Nanobody replacements against a HutD family protein from Acetobacter

Target, the HutD family protein (possibly one domain of it): MWQRQCLSEIRAQPWRNGQGVTRLIAEETTSGAGLQWRLSVADILNDAPFSRFRGWWRYFAILSQGEVALSAKDKSWCHLIKNKNSPIEFSGDEDVLSACSAGGVQALNLMIKDEKDNVKKIDFSFFDKQFSFSGKNKGTQRVFIFPSVGRWVLSRNDSSDMRLLPGEVWNCVVSDNSENILIPQEKESSLFRIIL

Starting binder, a 120-residue nanobody: QVQLQESGGGLVQPGGSLRLSCAASGSILRILFMGWYRQAPGKQREQVATIFIGSVTDYADSVKGRFTISRDNAKNTVYLQMNSLKPEDTAVYYCNAGYPRSRYKMSESWGQGTQVTVSS

Folding the sequences together gives this model.
């Protein structure tokens, strides 16, 4: 069963430096092994360095209007990112600096325990067109959907259509064969899907 | 393209001070870092100080505590305050800036250099 949350209703934790807030969306801890992944949304209000998280792999995307320039402090790479771009990924061991457009941006962050020897990659995907997915032959999957631009409809055979809007997160545990069809309602539409 | 104009070099006695300035101009979308390198005769160019977006700074060990880099974001200008100057600080000082050229690529620009000479 798909569940909806408004991001604005999730408790915001201010950063110590006052340059933003973070909302924890979800996380998973494994008994005996500790935290495995953490999904959060941050309001980045000003230029700031990212915190380092040694031993973690990070995914980063923009949900709001505006743009962010990310750069490695060692000058080896940079990215210019808007809410119509695929997520980028980088090591949590890197020193990364961010510069955001005036008025700030809202960013989607996923951290995964770094997977050196025997780890499957998660699926963090960007869509700007209709797509579908199911749990067929995939076992149980935890799925998060973040509409970033435009309205979307989630359609299933056995239920009423659901309207998905920017500023929301939708989540479900998907294990059945039923198709989940995501249909954009505007020409300029985008959405992020995370399967963990 | 970004152009860099340095100023503030000159001759100074050991223990003295100088302040270098570097102003960036041109088609500037976003400057990710600005900084200073130096090259003494017969030596390779070496990093002196860099200031990144978010006011994060990085200094060569040889200048820590003596040099301070700062940035005026409104003017796209970087400054290097050089105190307690030593003869080994004698070099041509080059300004450097990095900025996005495209979504995934960064470009760097370099100034023409300004001479700093520390001698009695």
């Amino acid at each position: 069963m798909w569940q909806r949350q408004c991001l604005s209703e999730i408790r915001a934790q201010p950063w110590r430096n006052g340059q933003g807030v973070t909302r924890l969306i979800a996380e998973e801890t494994t008994s005996g092994a500790g935290l495995q992944w953490r999904l959060s949304v941050a309001d980045i209000l000003n230029d700031a360095p990212f915190s380092r998280f040694r031993g973690w792999w990070r995914y980063f995307a923009i949900l709001s209007q505006g743009e962010v320039a990310l750069s490695a402090k060692d000058k080896s790479w940079c990215h210019l990112i808007k809410n119509k771009n695929s997520p980028i990924e980088f090591s949590g061991d890197e020193d990364v600096l961010s510069a955001c457009s005036a008025g700030g941006v809202q960013a989607l962050n996923l951290m995964i325990k770094d997977e050196k020897d025997n780890v499957k990659k998660i699926d963090f995907s960007f869509f700007d067109k209709q797509f579908s997915f199911s749990g067929k032959n995939k076992g149980t999957q935890r799925v998060f959907i973040f509409p970033s631009v435009g309205r979307w409809v989630l359609s299933r055979n056995d239920s009423s259509d659901m309207r998905l809007l920017p500023g929301e997160v939708w989540n479900c545990v998907v294990s059945d064969n039923s198709e989940n069809i995501l249909i954009p309602q505007e020409k300029e539409s985008s959405l992020f899907r995370i399967i963990l | 393209q970004v152009q860099l104009q340095e100023s503030g070099g000159g001759l100074v006695q050991p223990g003295g001070s100088l302040r270098l300035s570097c102003a960036a101009s041109g088609s500037i979308l976003r400057i990710l870092f600005m900084g200073w390198y130096r090259q003494a005769p017969g030596k390779q160019r070496e990093q002196v100080a860099t200031i990144f977006i978010g006011s994060v700074t990085d200094y060569a060990d040889s200048v820590k505590g003596r040099f301070t880099i700062s940035r005026d974001n409104a003017k796209n200008t970087v400054y290097l305050q050089m105190n307690s100057l030593k003869p080994e600080d004698t070099a041509v000082y080059y300004c450097n800036a990095g900025y996005p050229r495209s979504r995934y690529k960064m470009s760097e620009s370099w100034g023409q250099g300004t001479q700093v000479t520390v001698s009695s």

The site is a patch of target strands, including A69, C78, H79, L80 and L97 to A99, bordered by loops bearing the polar K73, K75 and N85. The nanobody meets it with its three binding loops, CDR1, CDR2 and CDR3, and with framework residue Y37. Residues are numbered sequentially along each chain, not by an antibody scheme.

All structures and binding effects here are predicted by computation, and none is measured. Each mutant is made from, and compared with, the baseline, meaning the best design so far. Replacements are always in the binder.

What does T50→I in CDR2 do?

Result: It is predicted to be harmless, with no real gain, and the baseline keeps T50. Threonine and isoleucine both only graze target K75, so exchanging a hydroxyl for more hydrocarbon seems to matter little in this pose.

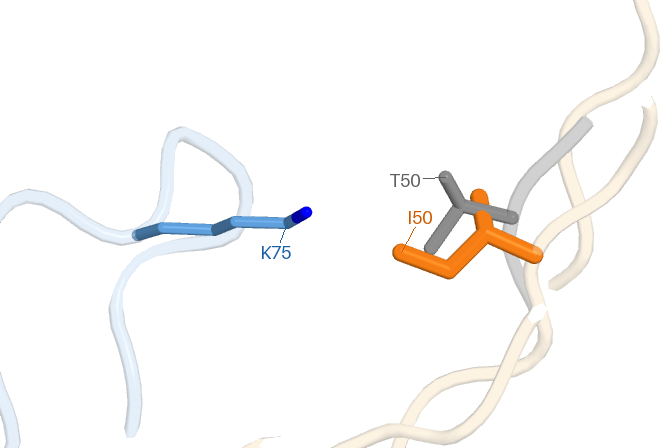
Binder T50→I beside target K75, with the old side chain gray, the new one orange and target residues blue. Dashes in these pictures mark polar contacts in a single prediction; the text follows the consensus of the predictions, so the two can differ.

What happens with R30→K in CDR1 and F52→V in CDR2 together?

Result: The mutant is less likely to bind, by the model, and is dropped. R30 rests on target A99, and F52 on K73, K75 and L97, whereas the mutant has no reliable pose. Lysine keeps the charge at 30 and valine removes a broad ring at 52, but their effects cannot be separated.

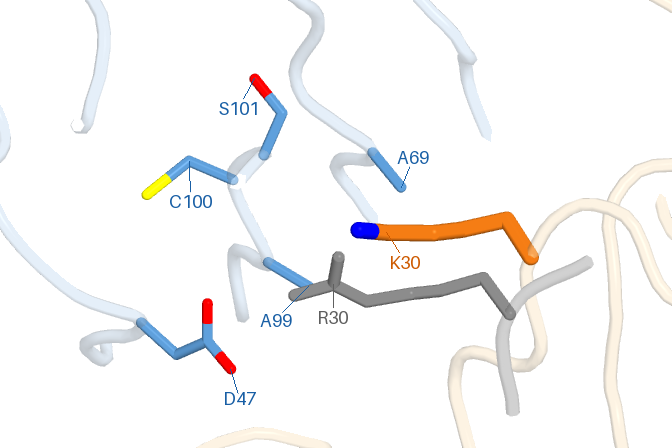
Binder R30→K with target D47, A69, A99, C100 and S101.

How does R103→Y in CDR3 fare?

Result: The modelled interaction gets weaker, so R103 stays. Arginine hydrogen-bonds to target N85 and the L80 backbone, and its own backbone also pairs with L80. The mutant cannot be placed with confidence, perhaps because this design depends on those polar links.

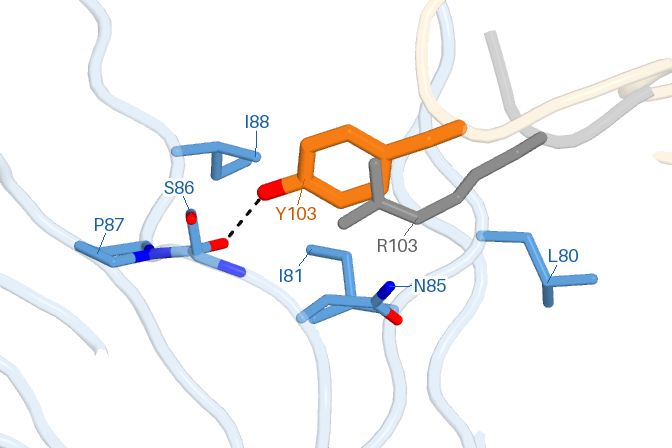
Binder R103→Y with target L80, I81, N85 and I88.

What about L29→D and F33→P, both in CDR1?

Result: The pair is predicted to be harmful and is set aside. In the baseline, L29 brushes target L80 and F33 lies against K75. No dependable pose emerges for the mutant. A charge near a leucine could be responsible, as could a proline constraining the loop.

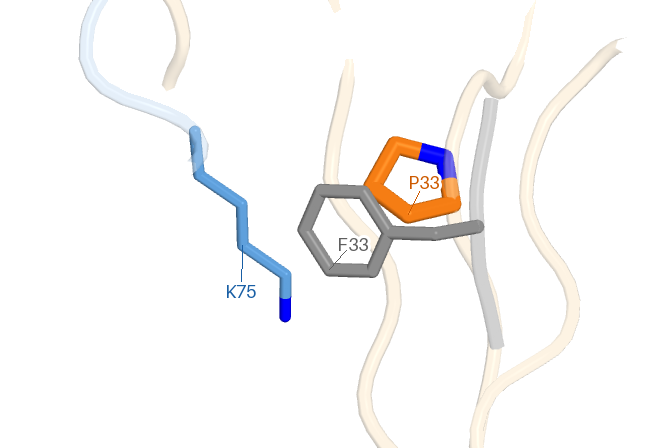
Binder F33→P beside target K75.

What is the effect of Y104→F in CDR3?

Result: The modelled interaction stays about the same, and Y104 is retained. Either ring sits against target H79, suggesting that the hydroxyl adds little. Binder V56 loses touch with target P49, and R103 loses a hydrogen bond to the L80 backbone, at no evident cost.

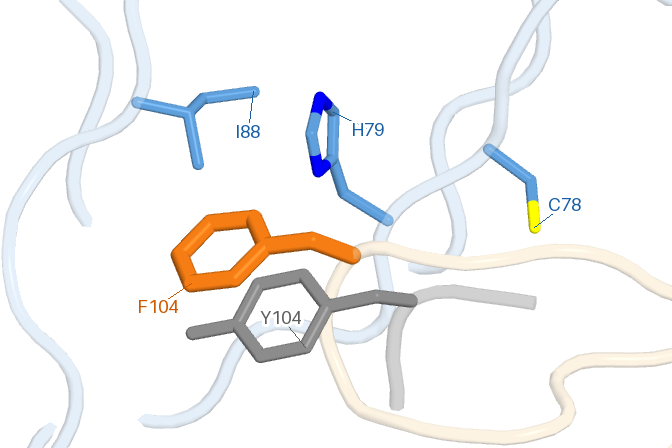
Binder Y104→F with target C78, H79 and I88.

What follows from L32→F in CDR1?

Result: The modelled interaction gets much stronger, and this mutant becomes the baseline. Leucine packs only against target C78, while phenylalanine also covers A69, L70, S71 and L80. Binder I53 gains A69, though R30 leaves A99. The broad, flat ring probably fills a largely nonpolar patch that leucine leaves partly uncovered.

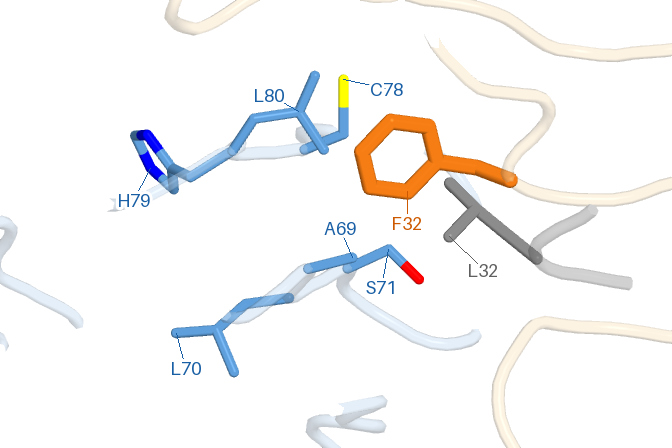
Binder L32→F with target A69, L70, S71, C78 and L80.

What do F33→Y in CDR1 and R103→Y in CDR3 do together?

Result: The mutant is more likely to bind, by the model, and both replacements carry forward. Y33 keeps the contact with target K75. Position 103, where arginine by now only leans on N85, switches to H79. Binder L29 settles on target L80, and Y104 forms a backbone hydrogen bond with C78. R103→Y alone scored poorly in the starting design, so its effect may depend on context, but neither replacement can be credited individually.

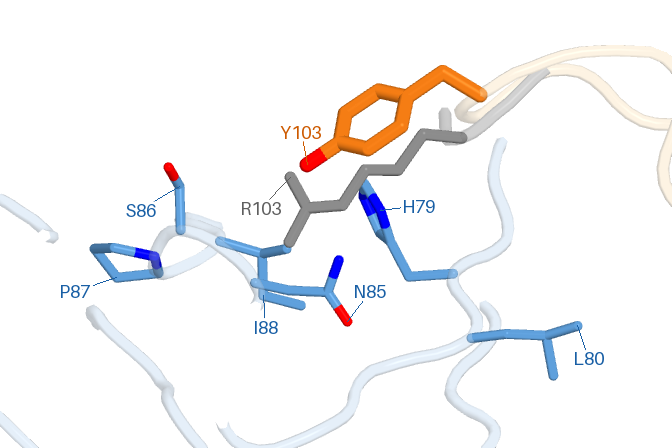
Binder R103→Y with target H79, L80, N85 and I88.

How does the design respond to F32→I in CDR1?

Result: This is predicted to be very harmful, and F32 stays. Isoleucine holds on to target A69 but gives up L70, S71, C78 and L80. Binder I53 also slips off A69 and L70. New contacts from binder R30, I53 and P100 apparently cannot make up for the ring's coverage.

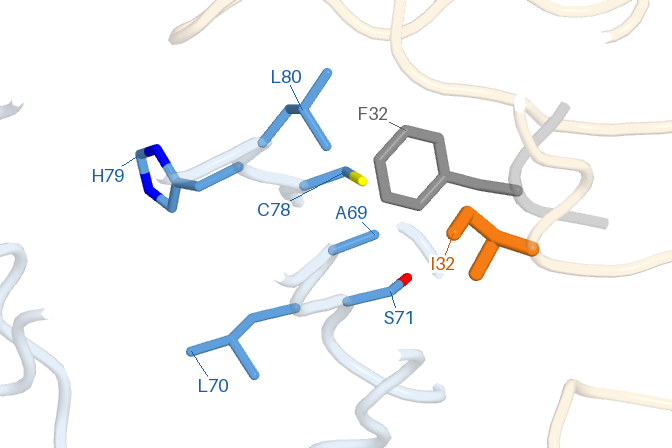
Binder F32→I with target A69, L70, S71, C78 and L80.

And F32→V at the same position?

Result: The modelled interaction gets weaker, leaving the baseline as it is. Valine reaches just S71 and C78 on the target, and the backbone bond from binder Y104 to C78 disappears, although Y37 and T50 gain hydrogen bonds to K75. Ring coverage again seems important. The contacts do not clearly explain why valine costs less than the larger isoleucine.

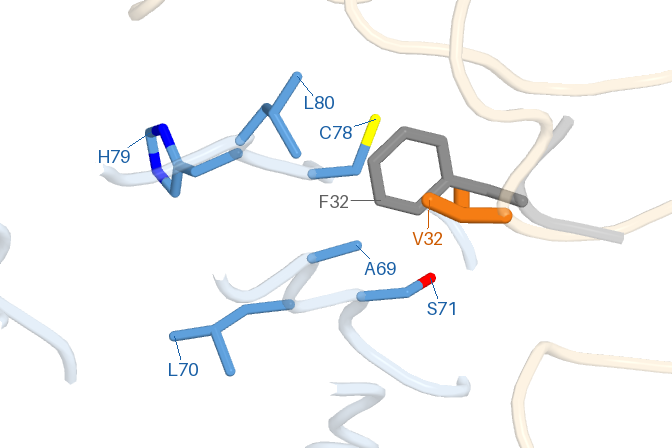
Binder F32→V with target A69, L70, S71, C78 and L80.

What does P100→A do in CDR3?

Result: It is predicted to be helpful, and A100 joins the baseline. Proline only skims target C78, whereas alanine nestles against L80. Binder R30 gains target A69, F32 gains H79 and Y33 gains C78. The F32 contact with S71, the M106 contact with K75 and the Y104 backbone bond to C78 are lost. Removing proline's constraint may let the loops seat more comfortably.

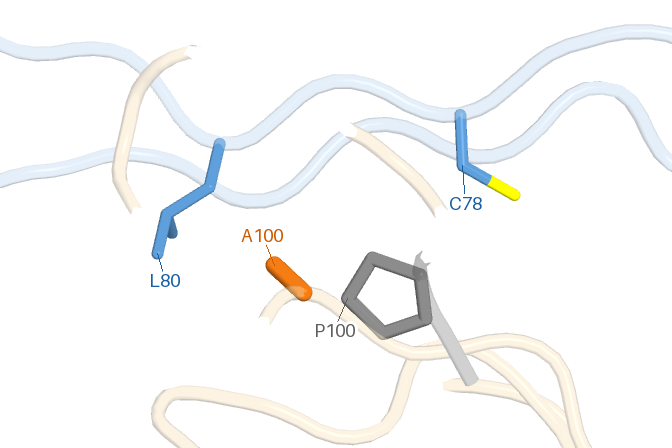
Binder P100→A with target C78 and L80.

What happens with Y33→L in CDR1 plus Y103→L in CDR3?

Result: By the model, the mutant is far less likely to bind, and both tyrosines stay. In the current baseline Y33 lies on target K75 and C78, while Y103 hydrogen-bonds to E67 and rests on L80 and K82. With the leucines, no trustworthy pose is found. Hydrophobicity alone seems insufficient at one or both positions.

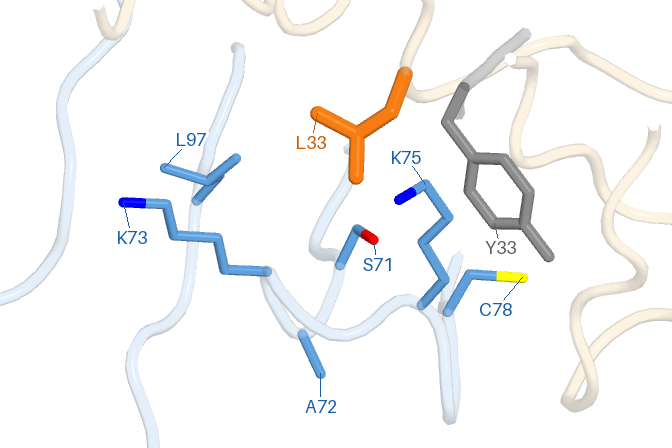
Binder Y33→L with target S71, K73, K75, C78 and L97.

How does I53→L in CDR2 compare?

Result: The replacement is predicted to be harmless but no improvement, so I53 remains. Leucine keeps target A69, L70, L97, S98 and A99. It loses S71, which binder F32 picks up, and binder D58 meets target K73. This surface appears to accept either branching pattern.

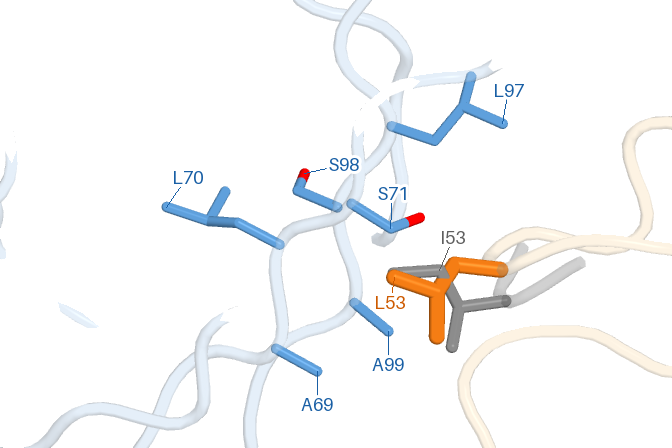
Binder I53→L with target A69, L70, S71, L97, S98 and A99.

What comes of Y33→S in CDR1?

Result: The modelled interaction gets much weaker, and the mutant is discarded. Serine scarcely reaches target K75 and loses C78. The hydrogen bonds from binder Y37 and T50 to K75 vanish too, even as M106 moves against it. The tyrosine ring may hold the lysine in place for those partners, which a hydroxyl alone cannot do.

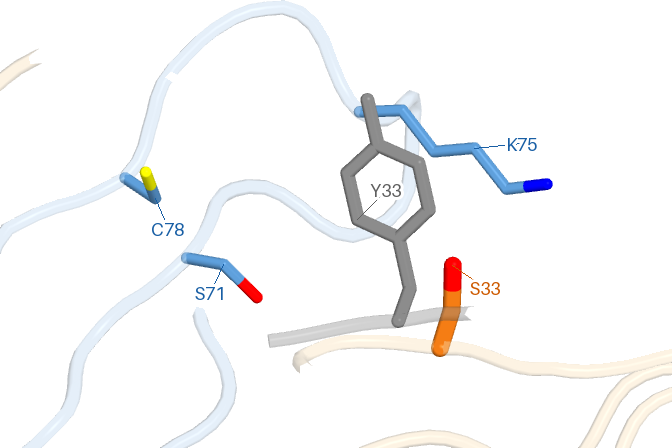
Binder Y33→S with target S71, K75 and C78.

What about Y33→D?

Result: It is predicted to be strongly harmful, so Y33 is kept. Aspartate forms a salt bridge with target K75, but the pose shifts, the C78 contact goes, and binder Y37 and T50 lose their hydrogen bonds to the lysine. Pairing charges seems a poor exchange for packing a ring along the lysine's hydrocarbon stem.

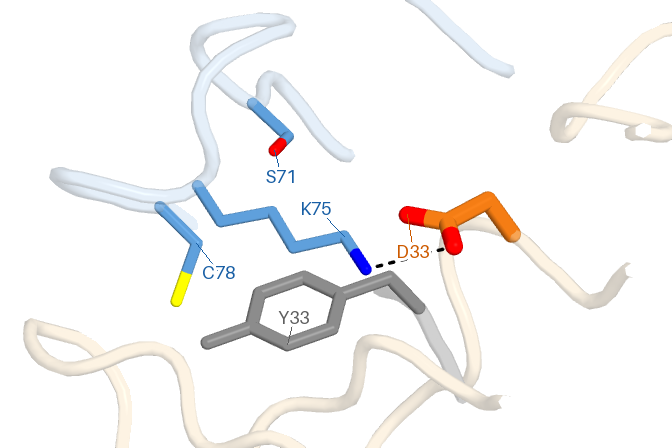
Binder Y33→D with target S71, K75 and C78.

What does N96→W at the base of CDR3 do?

Result: The mutant is much less likely to bind, by the model, and N96 stays. Asparagine hardly touches target K75. Tryptophan presses against it, and the binder moves: Y33 leaves target C78 to hydrogen-bond with S71 and the A72 backbone, L29 leaves L80, and R30 leaves A69. The bulky ring probably crowds the space around the lysine.

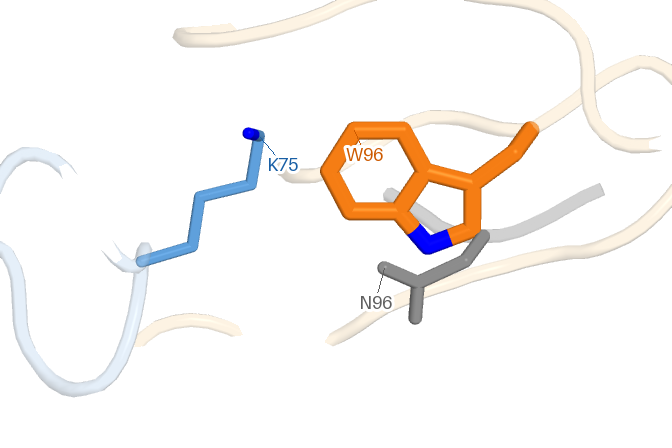
Binder N96→W beside target K75.

How does Y33→Q in CDR1 fare?

Result: The modelled interaction gets far weaker, and the baseline is unchanged. Glutamine still lies against target K75 but misses C78. Binder T50 lets go of K75, and Y103 loses its hydrogen bond to E67 while gaining a backbone bond to L80. Like serine and aspartate, glutamine presumably lacks the broad face needed to span K75 and C78.

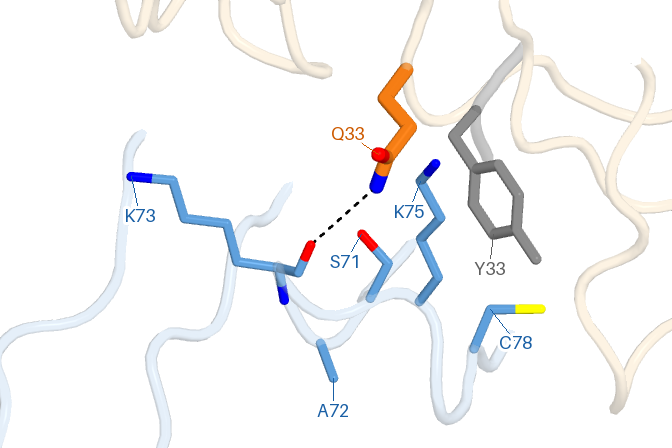
Binder Y33→Q with target S71, K73, K75 and C78.

What is the effect of Y103→G in CDR3?

Result: This is predicted to be harmful and is not carried forward. Glycine makes no lasting contact, giving up the hydrogen bond to target E67 and the packing on L80 and K82. Binder F32 also loses L80, and Y33 loses C78, suggesting that Y103 steadies the interface beyond its own contacts.

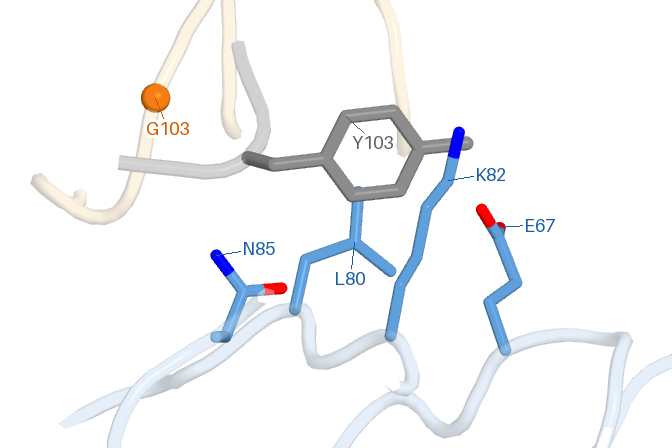
Binder Y103→G with target E67, L80, K82 and N85.

What happens with Y104→M in CDR3?

Result: The modelled interaction gets stronger, and M104 enters the baseline. Tyrosine has no stable target contact at this stage. Methionine lies against target I81, N85 and I88, its backbone hydrogen-bonds with L80, and binder Y103 also reaches I81. A flexible nonpolar chain probably fits among these isoleucines more easily than a rigid ring.

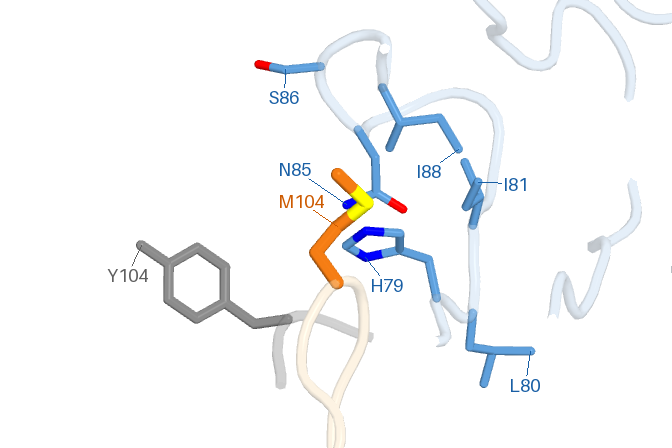
Binder Y104→M with target H79, L80, I81, N85 and I88.

The best design overall carries L32→F, F33→Y, P100→A, R103→Y and Y104→M. By the model, it is far more likely to bind than the starting nanobody, and its interface is predicted with confidence.

Final sequence: QVQLQESGGGLVQPGGSLRLSCAASGSILRIFYMGWYRQAPGKQREQVATIFIGSVTDYADSVKGRFTISRDNAKNTVYLQMNSLKPEDTAVYYCNAGYARSYMKMSESWGQGTQVTVSS

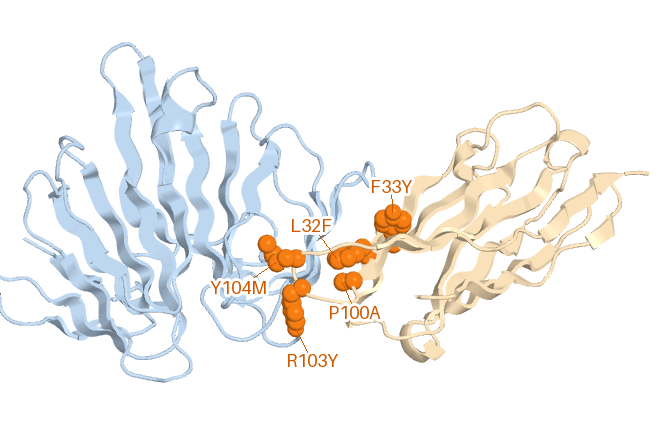
The whole final complex, with the target pale blue, the binder pale orange and side chains that differ from the start as orange spheres.

For this target, the predictions favor aromatic rings in CDR1. Binder position 32 does best with phenylalanine over target A69, C78, H79 and L80, and position 33 with tyrosine across K75 and C78. Binder Y37 and T50 add hydrogen bonds to K75. In CDR2, F52 lies on target K73, K75 and L97, though it is never tested alone, and position 53 accepts isoleucine or leucine against the strands bearing A69 and L97.

In CDR3, the predictions favor a small alanine at 100 beside target L80, tyrosine at 103 reaching E67 and K82 once the other replacements are in place, and methionine at 104 against I81 and I88. They argue against smaller aliphatic residues at 32, polar or acidic side chains without a ring at 33 even when a salt bridge forms, tryptophan at 96, and stripping the side chain from 103.